# Minibinder design against a Nocardia DUF7691 domain-containing protein

Target, a DUF7691 domain-containing protein from Nocardia (possibly a single domain of it): MFGPLDGLLRERGSALTGRDVLRQLLCGEAQQVDLGACYGYALHLLCEYGGCALSGWAVRAGWSDAVRDGLAAVGVDFDPMLLVGSGAPVELPPYDGPPRIGSLTRGEISALSNEFAGLRSARLRDRQIAEAVDELLDWLQICLDRDLDLMCFLL

Starting minibinder: MLLQPFLINLEDDEDDEDLEDLPHAGLSPEQLRRRAKTRDGAEELREEMKEVVAENREENRRRRRRR

A model of the two together, with the target as the first chain:
């Protein structure tokens, strides 16, 4: 069930199971300094359990630049990597590579929604970029409507 | 690659008297930690998570088929 987490643990030659990693994260037990990415994947599983998953983006190389540039062309200064730039909301051992993790609080979501005020996705020339922006706006509005925060993973 | 967003409650709620009555959606990481403080609690949560995660992935697969 915990596919990428179990696979990464096996690649690292760890005696820990995905259950052990999850317990360490949940219970505040000492974490293995070389297994930071495993704790990141464990946090993703917790979000699947305790959060409400929204539709995600299937992304390719350069997607963030394309969205940023498309928005800049209509006067909106936004880098989509902001969504995964802040790191995990709990302290994890440092690691390189996936998963990239970020979060936005309700206040940050409100401020961002205000920056998008007046934007119409029809002004965006690229259909795929317009669809991505529409999805983002929907995520923000759902968070505001339900008084919840947003947490994002780039896997 | 996949960028996947979640609705989540990031606020730390120090009063956990109602944790067992909360819906699983919107729980904070600290509330989840409190539910799993013991070894037995963590194992029970893990088994529950298998089912919830599988159901969420199937539902998300259905929603994404129409785009």
């Amino acid at each position: 069930m915990f596919g990428p987490l179990d696979g990464l643990l096996r690649e690292r030659g760890s005696a820990l199971t995905g259950r052990d990693v999850l317990r360490q994260l949940l219970c505040g037990e000492a974490q293995q300094v070389d297994l930071g990415a495993c704790y990141g994947y464990a946090l993703h599983l917790l979000c699947e359990y305790g959060g409400c998953a929204l539709s995600g983006w299937a992304v390719r190389a350069g997607w963030s630049d394309a969205v940023r540039d498309g928005l800049a062309a209509v006067g909106v200064d936004f880098d989509p990597m902001l969504l995964v730039g802040s790191g995990a909301p709990v302290e994890l051992p440092p690691y390189d590579g996936p998963p990239r993790i970020g979060s936005l609080t309700r206040g940050e979501i409100s401020a961002l929604s205000n920056e998008f005020a007046g934007l119409r996705s029809a002004r965006l020339r690229d259909r795929q970029i317009a669809e991505a922006v529409d999805e983002l706006l929907d995520w923000l509005q759902i968070c505001l409507d339900r008084d919840l925060d947003l947490m994002c993973f780039l896997l | 690659m996949l960028l996947q967003p979640f609705l989540i409650n990031l606020e730390d709620d120090e009063d956990d008297e109602d944790l067992e009555d909360l819906p699983h959606a919107g729980l904070s990481p600290e509330q989840l930690r409190r539910r799993a403080k013991t070894r037995d609690g963590a194992e029970e949560l893990r088994e529950e998570m298998k089912e919830v995660v599988a159901e969420n992935r199937e539902e998300n697969r259905r929603r994404r088929r129409r785009r």

All structures and outcomes described here came from computational prediction, and none has been tested experimentally.

## 1. Binder positions 6, 45 and 48

The first candidate changed F to L at position 6, L to Q at position 45 and E to L at position 48, and was computed to be about level with the starting design, which remained the template. Binder F6 had rested against target H44, C47, E48, A53 and F153. On the binder's second helix, L45 had touched target L26 and Y49, and E48 had hydrogen-bonded to that tyrosine. The candidate could not be placed reliably on the target, so its own contacts were unknown.

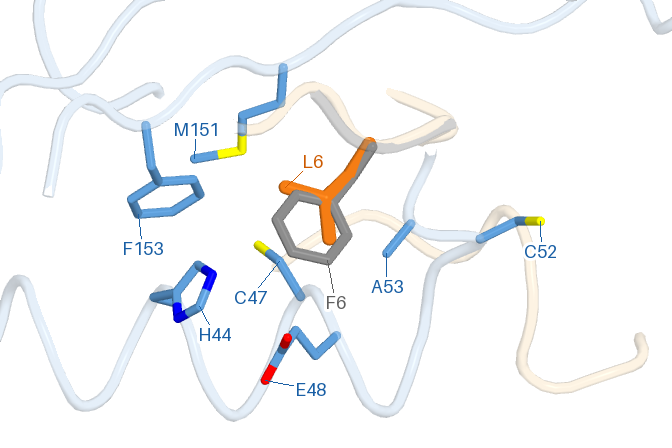
F to L at position 6, near target H44, C47 and F153, with the old side chain in gray, the new one in orange and target residues in blue. Dashes in these pictures mark polar contacts in a single prediction; the discussion ignores those that don't recur across predictions.

## 2. Binder positions 11 and 49

Changing E to D at position 11 and M to N at position 49 made little computed difference, and the template was kept. Binder E11 had formed a salt bridge with target R106, while M49 had lain against target L22, L45, L46 and Y49. Aspartate has less reach than glutamate, and asparagine is a poor match for leucines, but with no dependable pose the absence of a penalty went unexplained.

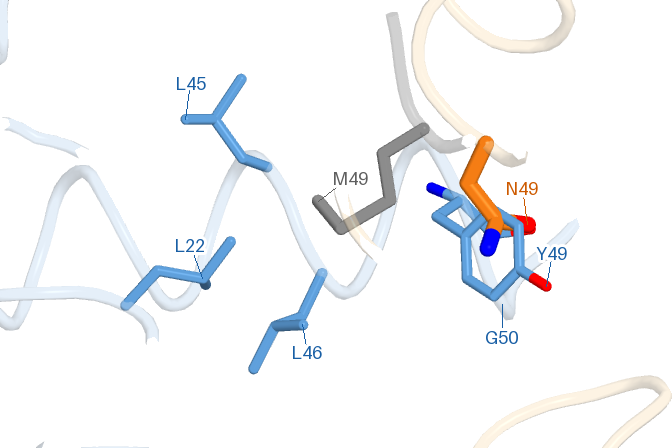
M to N at position 49, overlaid on the earlier pose beside target L22, L45, L46 and Y49.

## 3. Binder positions 2 and 4

L to K at position 2 with Q to S at position 4 was computed to be roughly neutral and was not adopted. In the template's N-terminal strand, L2 and Q4 made backbone hydrogen bonds to target L155 and F153, respectively. L2 also touched target G56, and Q4 hydrogen-bonded to target H44. Backbone pairing can survive a change of side chain, although this candidate's placement was too uncertain to show whether it had.

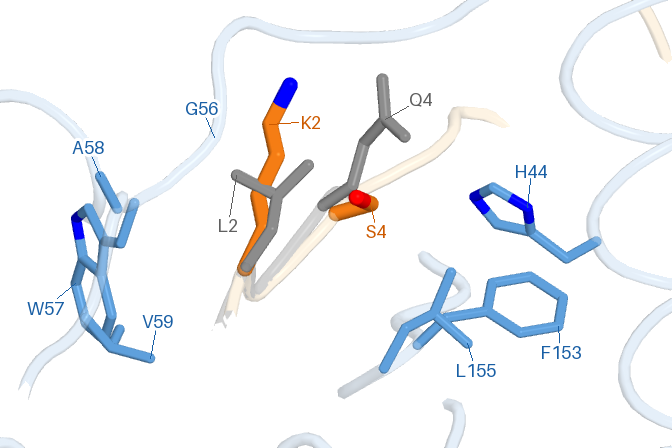
L to K at position 2 and Q to S at position 4, with target H44, G56, F153 and L155.

## 4. Binder positions 7, 49 and 53

The combination of L to D at position 7, M to L at position 49 and V to I at position 53 was computed to be unfavorable, and the template stood. Binder L7 had sat among target C52, L54, I142, C143, R146 and L148, a largely nonpolar site where a carboxylate would probably be costly to bury. Binder M49 had contacted the target's leucine patch, and V53 had touched target E48. No reliable pose emerged, and the loss could not be assigned to one change.

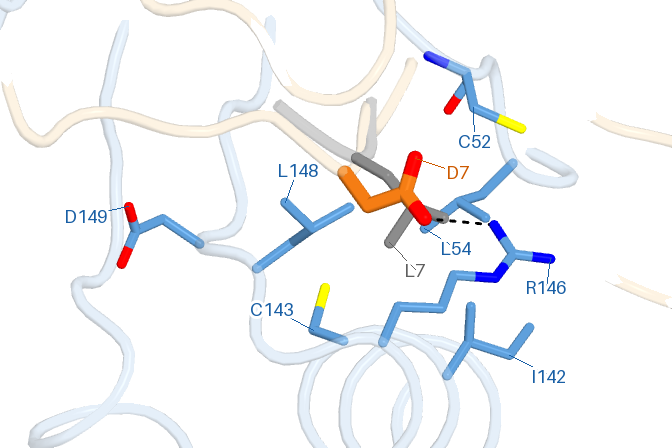
L to D at position 7, among target L54, I142, C143 and L148.

## 5. Binder positions 4, 7 and 42

Together, Q to T at position 4, L to A at position 7 and A to F at position 42 were computed to be favorable, and the candidate became the template. Binder T4 kept the hydrogen bonds to target H44 and F153. A7 retained the backbone bond to target C52 and packed only against L54 and L148, suggesting that a small nonpolar residue could serve where aspartate may not have.

On the second helix, A42 had merely grazed target R23, whereas F42 lay against target R19, L22, R23 and L26. An aromatic ring can cover both leucines and the aliphatic stems of arginines. This was a plausible source of the gain, though it was not tested alone.

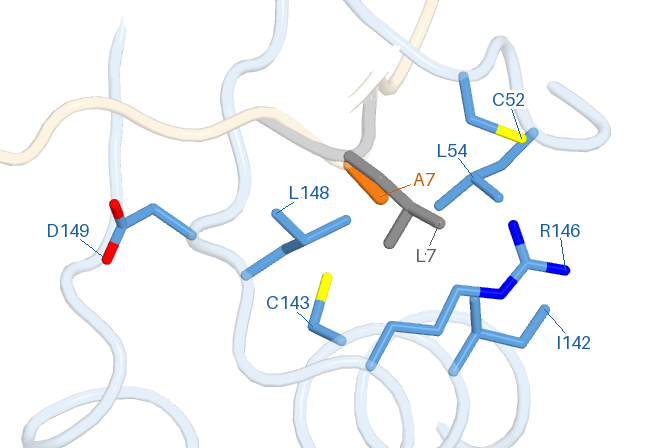
L to A at position 7, with target C52, L54, I142 and L148.

## 6. Binder positions 33, 35 and 50

An unfavorable result was computed for R to A at position 33, R to I at position 35 and K to I at position 50, so none was retained. Binder R33 and R35 had only brushed target L26 and Y49, respectively, and K50 had rested on target M1. These light contacts did not explain the loss, and the candidate's pose was unresolved.

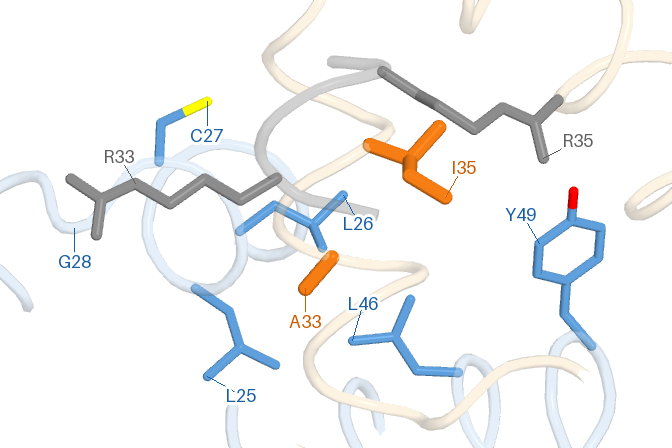
R to A at position 33 and R to I at position 35, overlaid on the earlier pose near target L26 and Y49.

## 7. Binder positions 3, 48 and 49

This candidate carried L to I at position 3, E to K at position 48 and M to L at position 49. It was computed to be unfavorable and was discarded, with no trustworthy pose. Binder L3 had fitted against target W57, W139 and C152, while binder E48 and M49 had both engaged target Y49. Earlier branching at position 3 or 49 could have disturbed the packing, and lysine could not accept a hydrogen bond as glutamate can. Leucine at position 49 had now appeared in two unfavorable candidates, always with other changes.

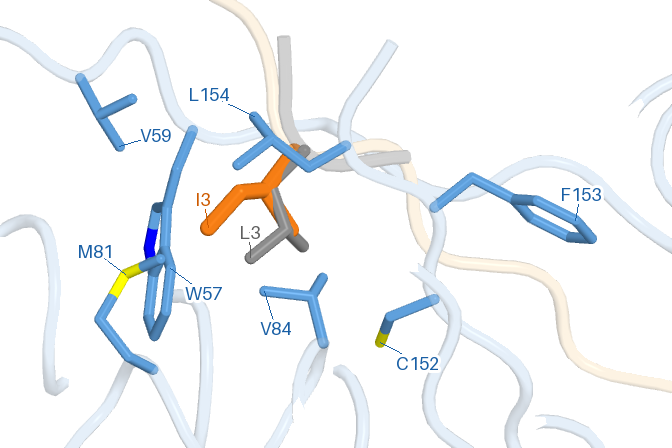
L to I at position 3, beside target W57, C152 and L154.

## 8. Binder positions 5, 9 and 48

P to E at position 5, N to E at position 9 and E to Y at position 48 were jointly computed to be strongly unfavorable, leaving the template in place. Binder P5 had packed against target L54, S55, G56 and W139. N9 had hydrogen-bonded to target R106, and binder E48 to target Y49. A charge beside the leucine and tryptophan may have been especially costly, as may the bulk added at position 48, but the model could not settle on a pose.

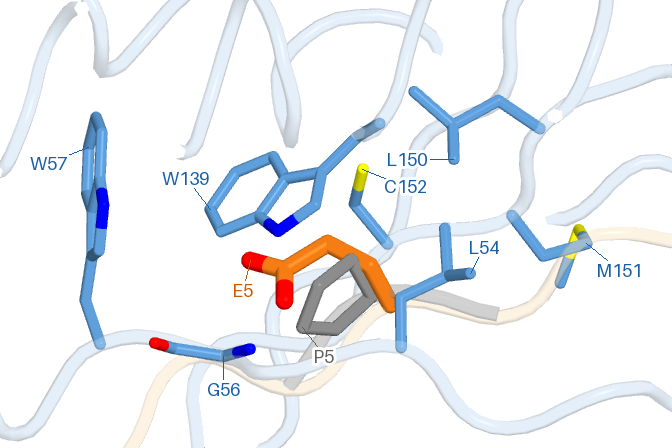
P to E at position 5, near target L54, G56 and W139.

## 9. Binder positions 10, 36 and 57

The changes L to K at position 10, A to P at position 36 and R to P at position 57 were also computed to be strongly unfavorable and were dropped. Binder L10 had touched target P89 and D149, A36 had skimmed target L26 and C27, and R57 had formed a salt bridge with target E48. Proline at position 57 removed that charge and could have distorted the helix, while lysine put a charge in place of the nonpolar L10. Without a credible pose, these remained inferences.

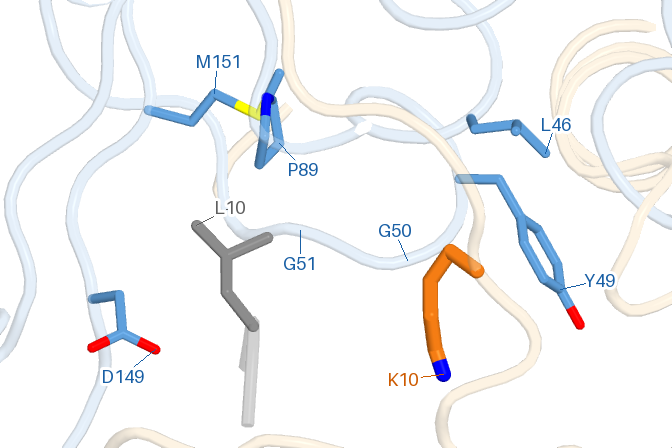
L to K at position 10, overlaid on the earlier pose near target P89, D149 and M151.

## 10. Binder positions 4 and 43

T to S at position 4, paired with E to K at position 43, was computed to be unfavorable; the template was unchanged. Serine preserved the hydroxyl of T4, which had hydrogen-bonded to target H44, and had appeared earlier in a neutral candidate. The likelier cause was the charge reversal, since binder E43 had formed a salt bridge with target R19, which lysine would be expected to repel. The candidate had no firm pose to confirm this.

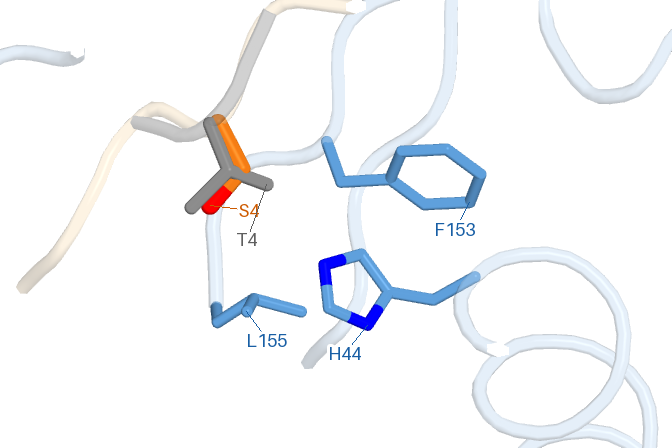
T to S at position 4, with target H44, F153 and L155.

## 11. Binder position 24

The single change H to Y at position 24 was computed to be favorable and was carried forward. This binder loop residue packed against target Y49 both before and after. The larger ring may have met the target tyrosine better, but no new partner accounted for the gain.

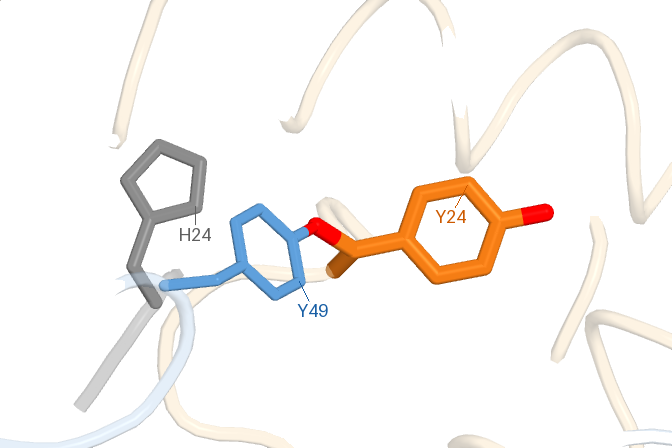
H to Y at position 24, beside target Y49, with the old binder overlaid on the new pose.

## 12. Binder positions 36, 46 and 53

A to V at position 36, R to V at position 46 and V to I at position 53 were computed to be favorable as a set, giving a new template. Binder R46 had touched target F2 but had also placed its positive charge near target R19. V46 kept the F2 contact without that repulsion, although binder R39 now approached target R23. Binder I53 reached target L45 in addition to E48 and Y49, while V36 lay more loosely against target L26 than alanine had. Charge relief and extra packing may both have helped, though I53 had also been part of the unfavorable candidate 4.

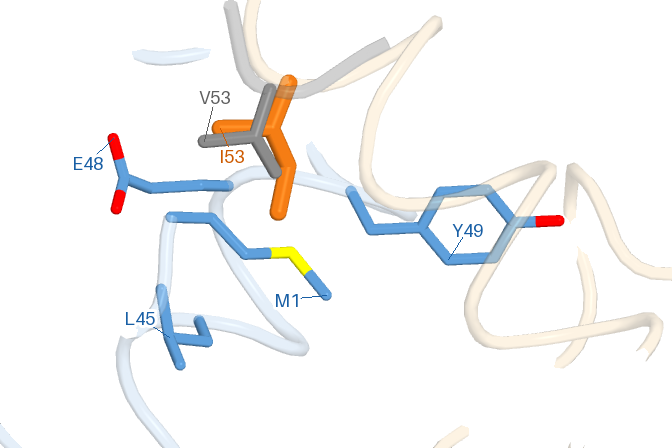
V to I at position 53, against target L45, E48 and Y49.

## 13. Binder position 10

On its own, L to A at position 10 was computed to be unfavorable, and leucine was kept. Binder L10 had packed against target D149 and M151 and made a backbone hydrogen bond to D149, whereas A10 scarcely reached D149. Binder I8 picked up both target residues but lost target C47 and G50, and A7 lost target L54. Leucine therefore appeared to hold this end of the strand in position, consistent with the earlier result for the candidate containing K10.

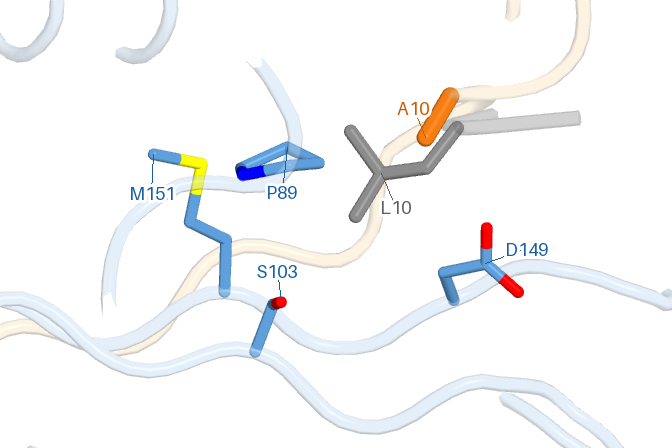
L to A at position 10, near target D149 and M151.

## 14. Binder positions 5 and 41

A favorable outcome was computed for P to V at position 5 with G to A at position 41, and both entered the template. Binder V5 kept the backbone bond to target L54 and the packing on L54 and W139, while trading target S55 and G56 for L150 and C152. Valine suits a β-strand and, unlike the glutamate tried earlier, matches these nonpolar surroundings. Position 41 had no persistent target contact as either residue, though alanine may have steadied the second helix.

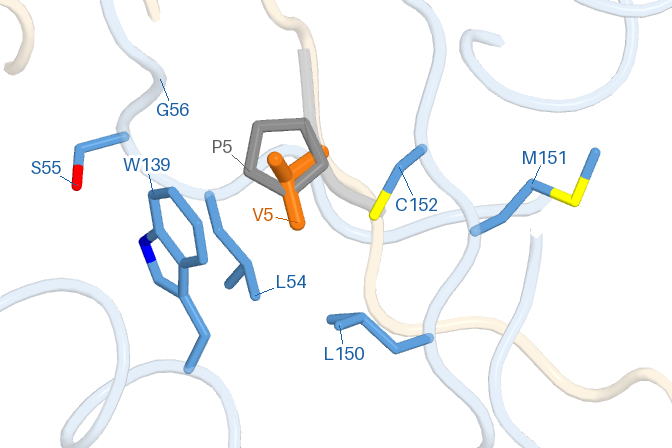
P to V at position 5, among target L54, W139, L150 and C152.

## 15. Binder positions 2, 24 and 29

The candidate with L to S at position 2, Y to F at position 24 and P to L at position 29 was computed to be favorable and replaced the template. Binder S2 preserved the backbone bond to target L155. F24 touched target Y49 more lightly than tyrosine had, and L29 exchanged proline's packing on target L43 for glancing contacts with L43, L46, P89 and V90. Binder L32 gained contact with target L26, but these small shifts offered no clear explanation.

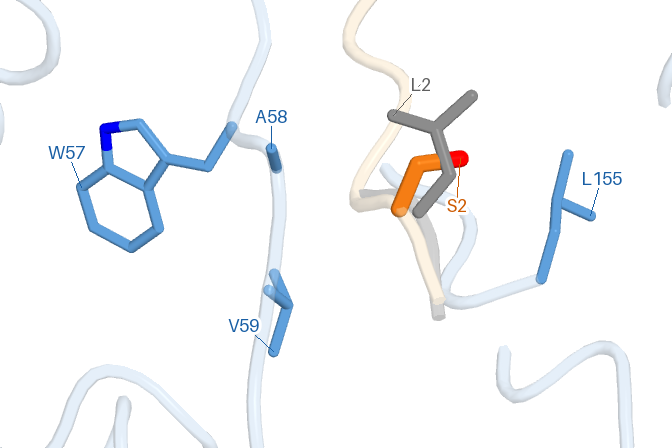
L to S at position 2, with target W57, A58, V59 and L155.

## 16. Binder positions 24 and 57

F to L at position 24 combined with R to Q at position 57 was computed to be strongly unfavorable and was not kept. Position 24 only grazed target Y49 as either residue. Binder R57, however, had formed a salt bridge with target E48, and Q57 made no lasting target contact. Binder M1 also lost its packing on target V59, and L32 on target L26. The missing salt bridge was the likeliest cause, since both candidates lacking R57 fared very poorly, although neither isolated it.

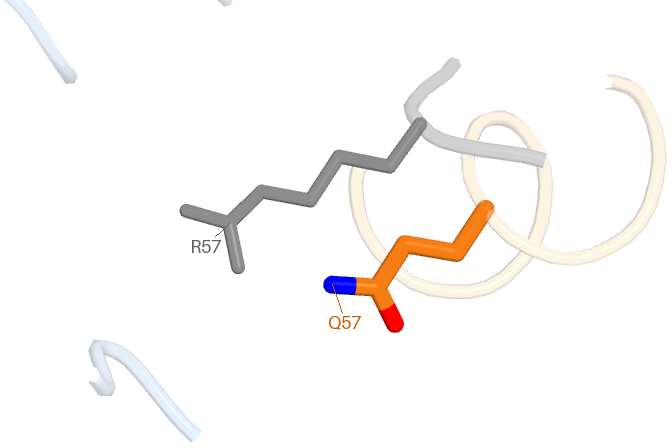
R to Q at position 57, with the old binder overlaid on the new pose and no target residue close enough to be drawn.

## Final design and target preferences

Candidate 15 was the best overall. It was computed to be far more favorable than the starting design, and its interface was predicted with confidence.

Final minibinder: MSLTVFAINLEDDEDDEDLEDLPFAGLSLEQLRRRVKTRDAFEELVEEMKEVIAENREENRRRRRRR

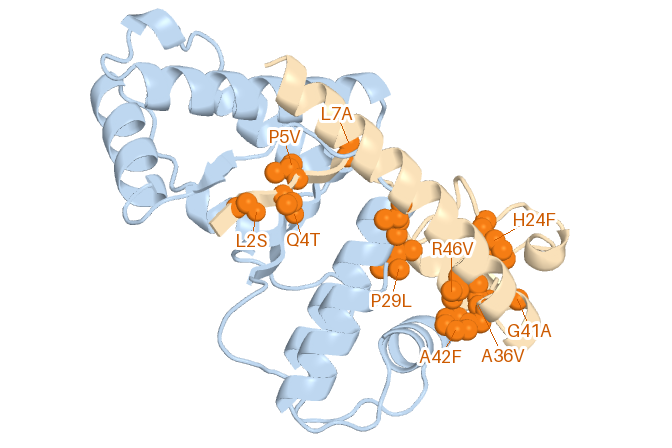
The final complex, with the target in pale blue, the binder in pale orange and the side chains that differ from the start as orange spheres.

The predictions favored an N-terminal binder strand that paired through its backbone with target residues 52–59 on one side and 149–155 on the other. Nonpolar side chains suited binder positions 3, 5, 6, 7 and 8, with valine at 5 and as little as alanine at 7, while threonine at 4 hydrogen-bonded to target H44. Just beyond the strand, leucine was preferred to alanine at binder position 10, and N9 and E11 engaged target R106. In the binder loop, tyrosine was favored over histidine at position 24, and phenylalanine also served.

On the second helix, the favored design used F42, V46, M49 and I53 to cover the surface formed by target F2, L22, L26, L45, L46 and Y49. Polar contacts bordered this patch: binder E43 with target R19, binder E48 with target Y49, and binder R57 with target E48.

The predictions argued against acidic residues at binder positions 5 and 7, positive charge at 43 or 46 near target R19, leucine at 49, lysine or tyrosine at 48, and loss of R57. Only H to Y at position 24 and L to A at position 10 were tested singly, so the other preferences were inferred from contacts and combined changes.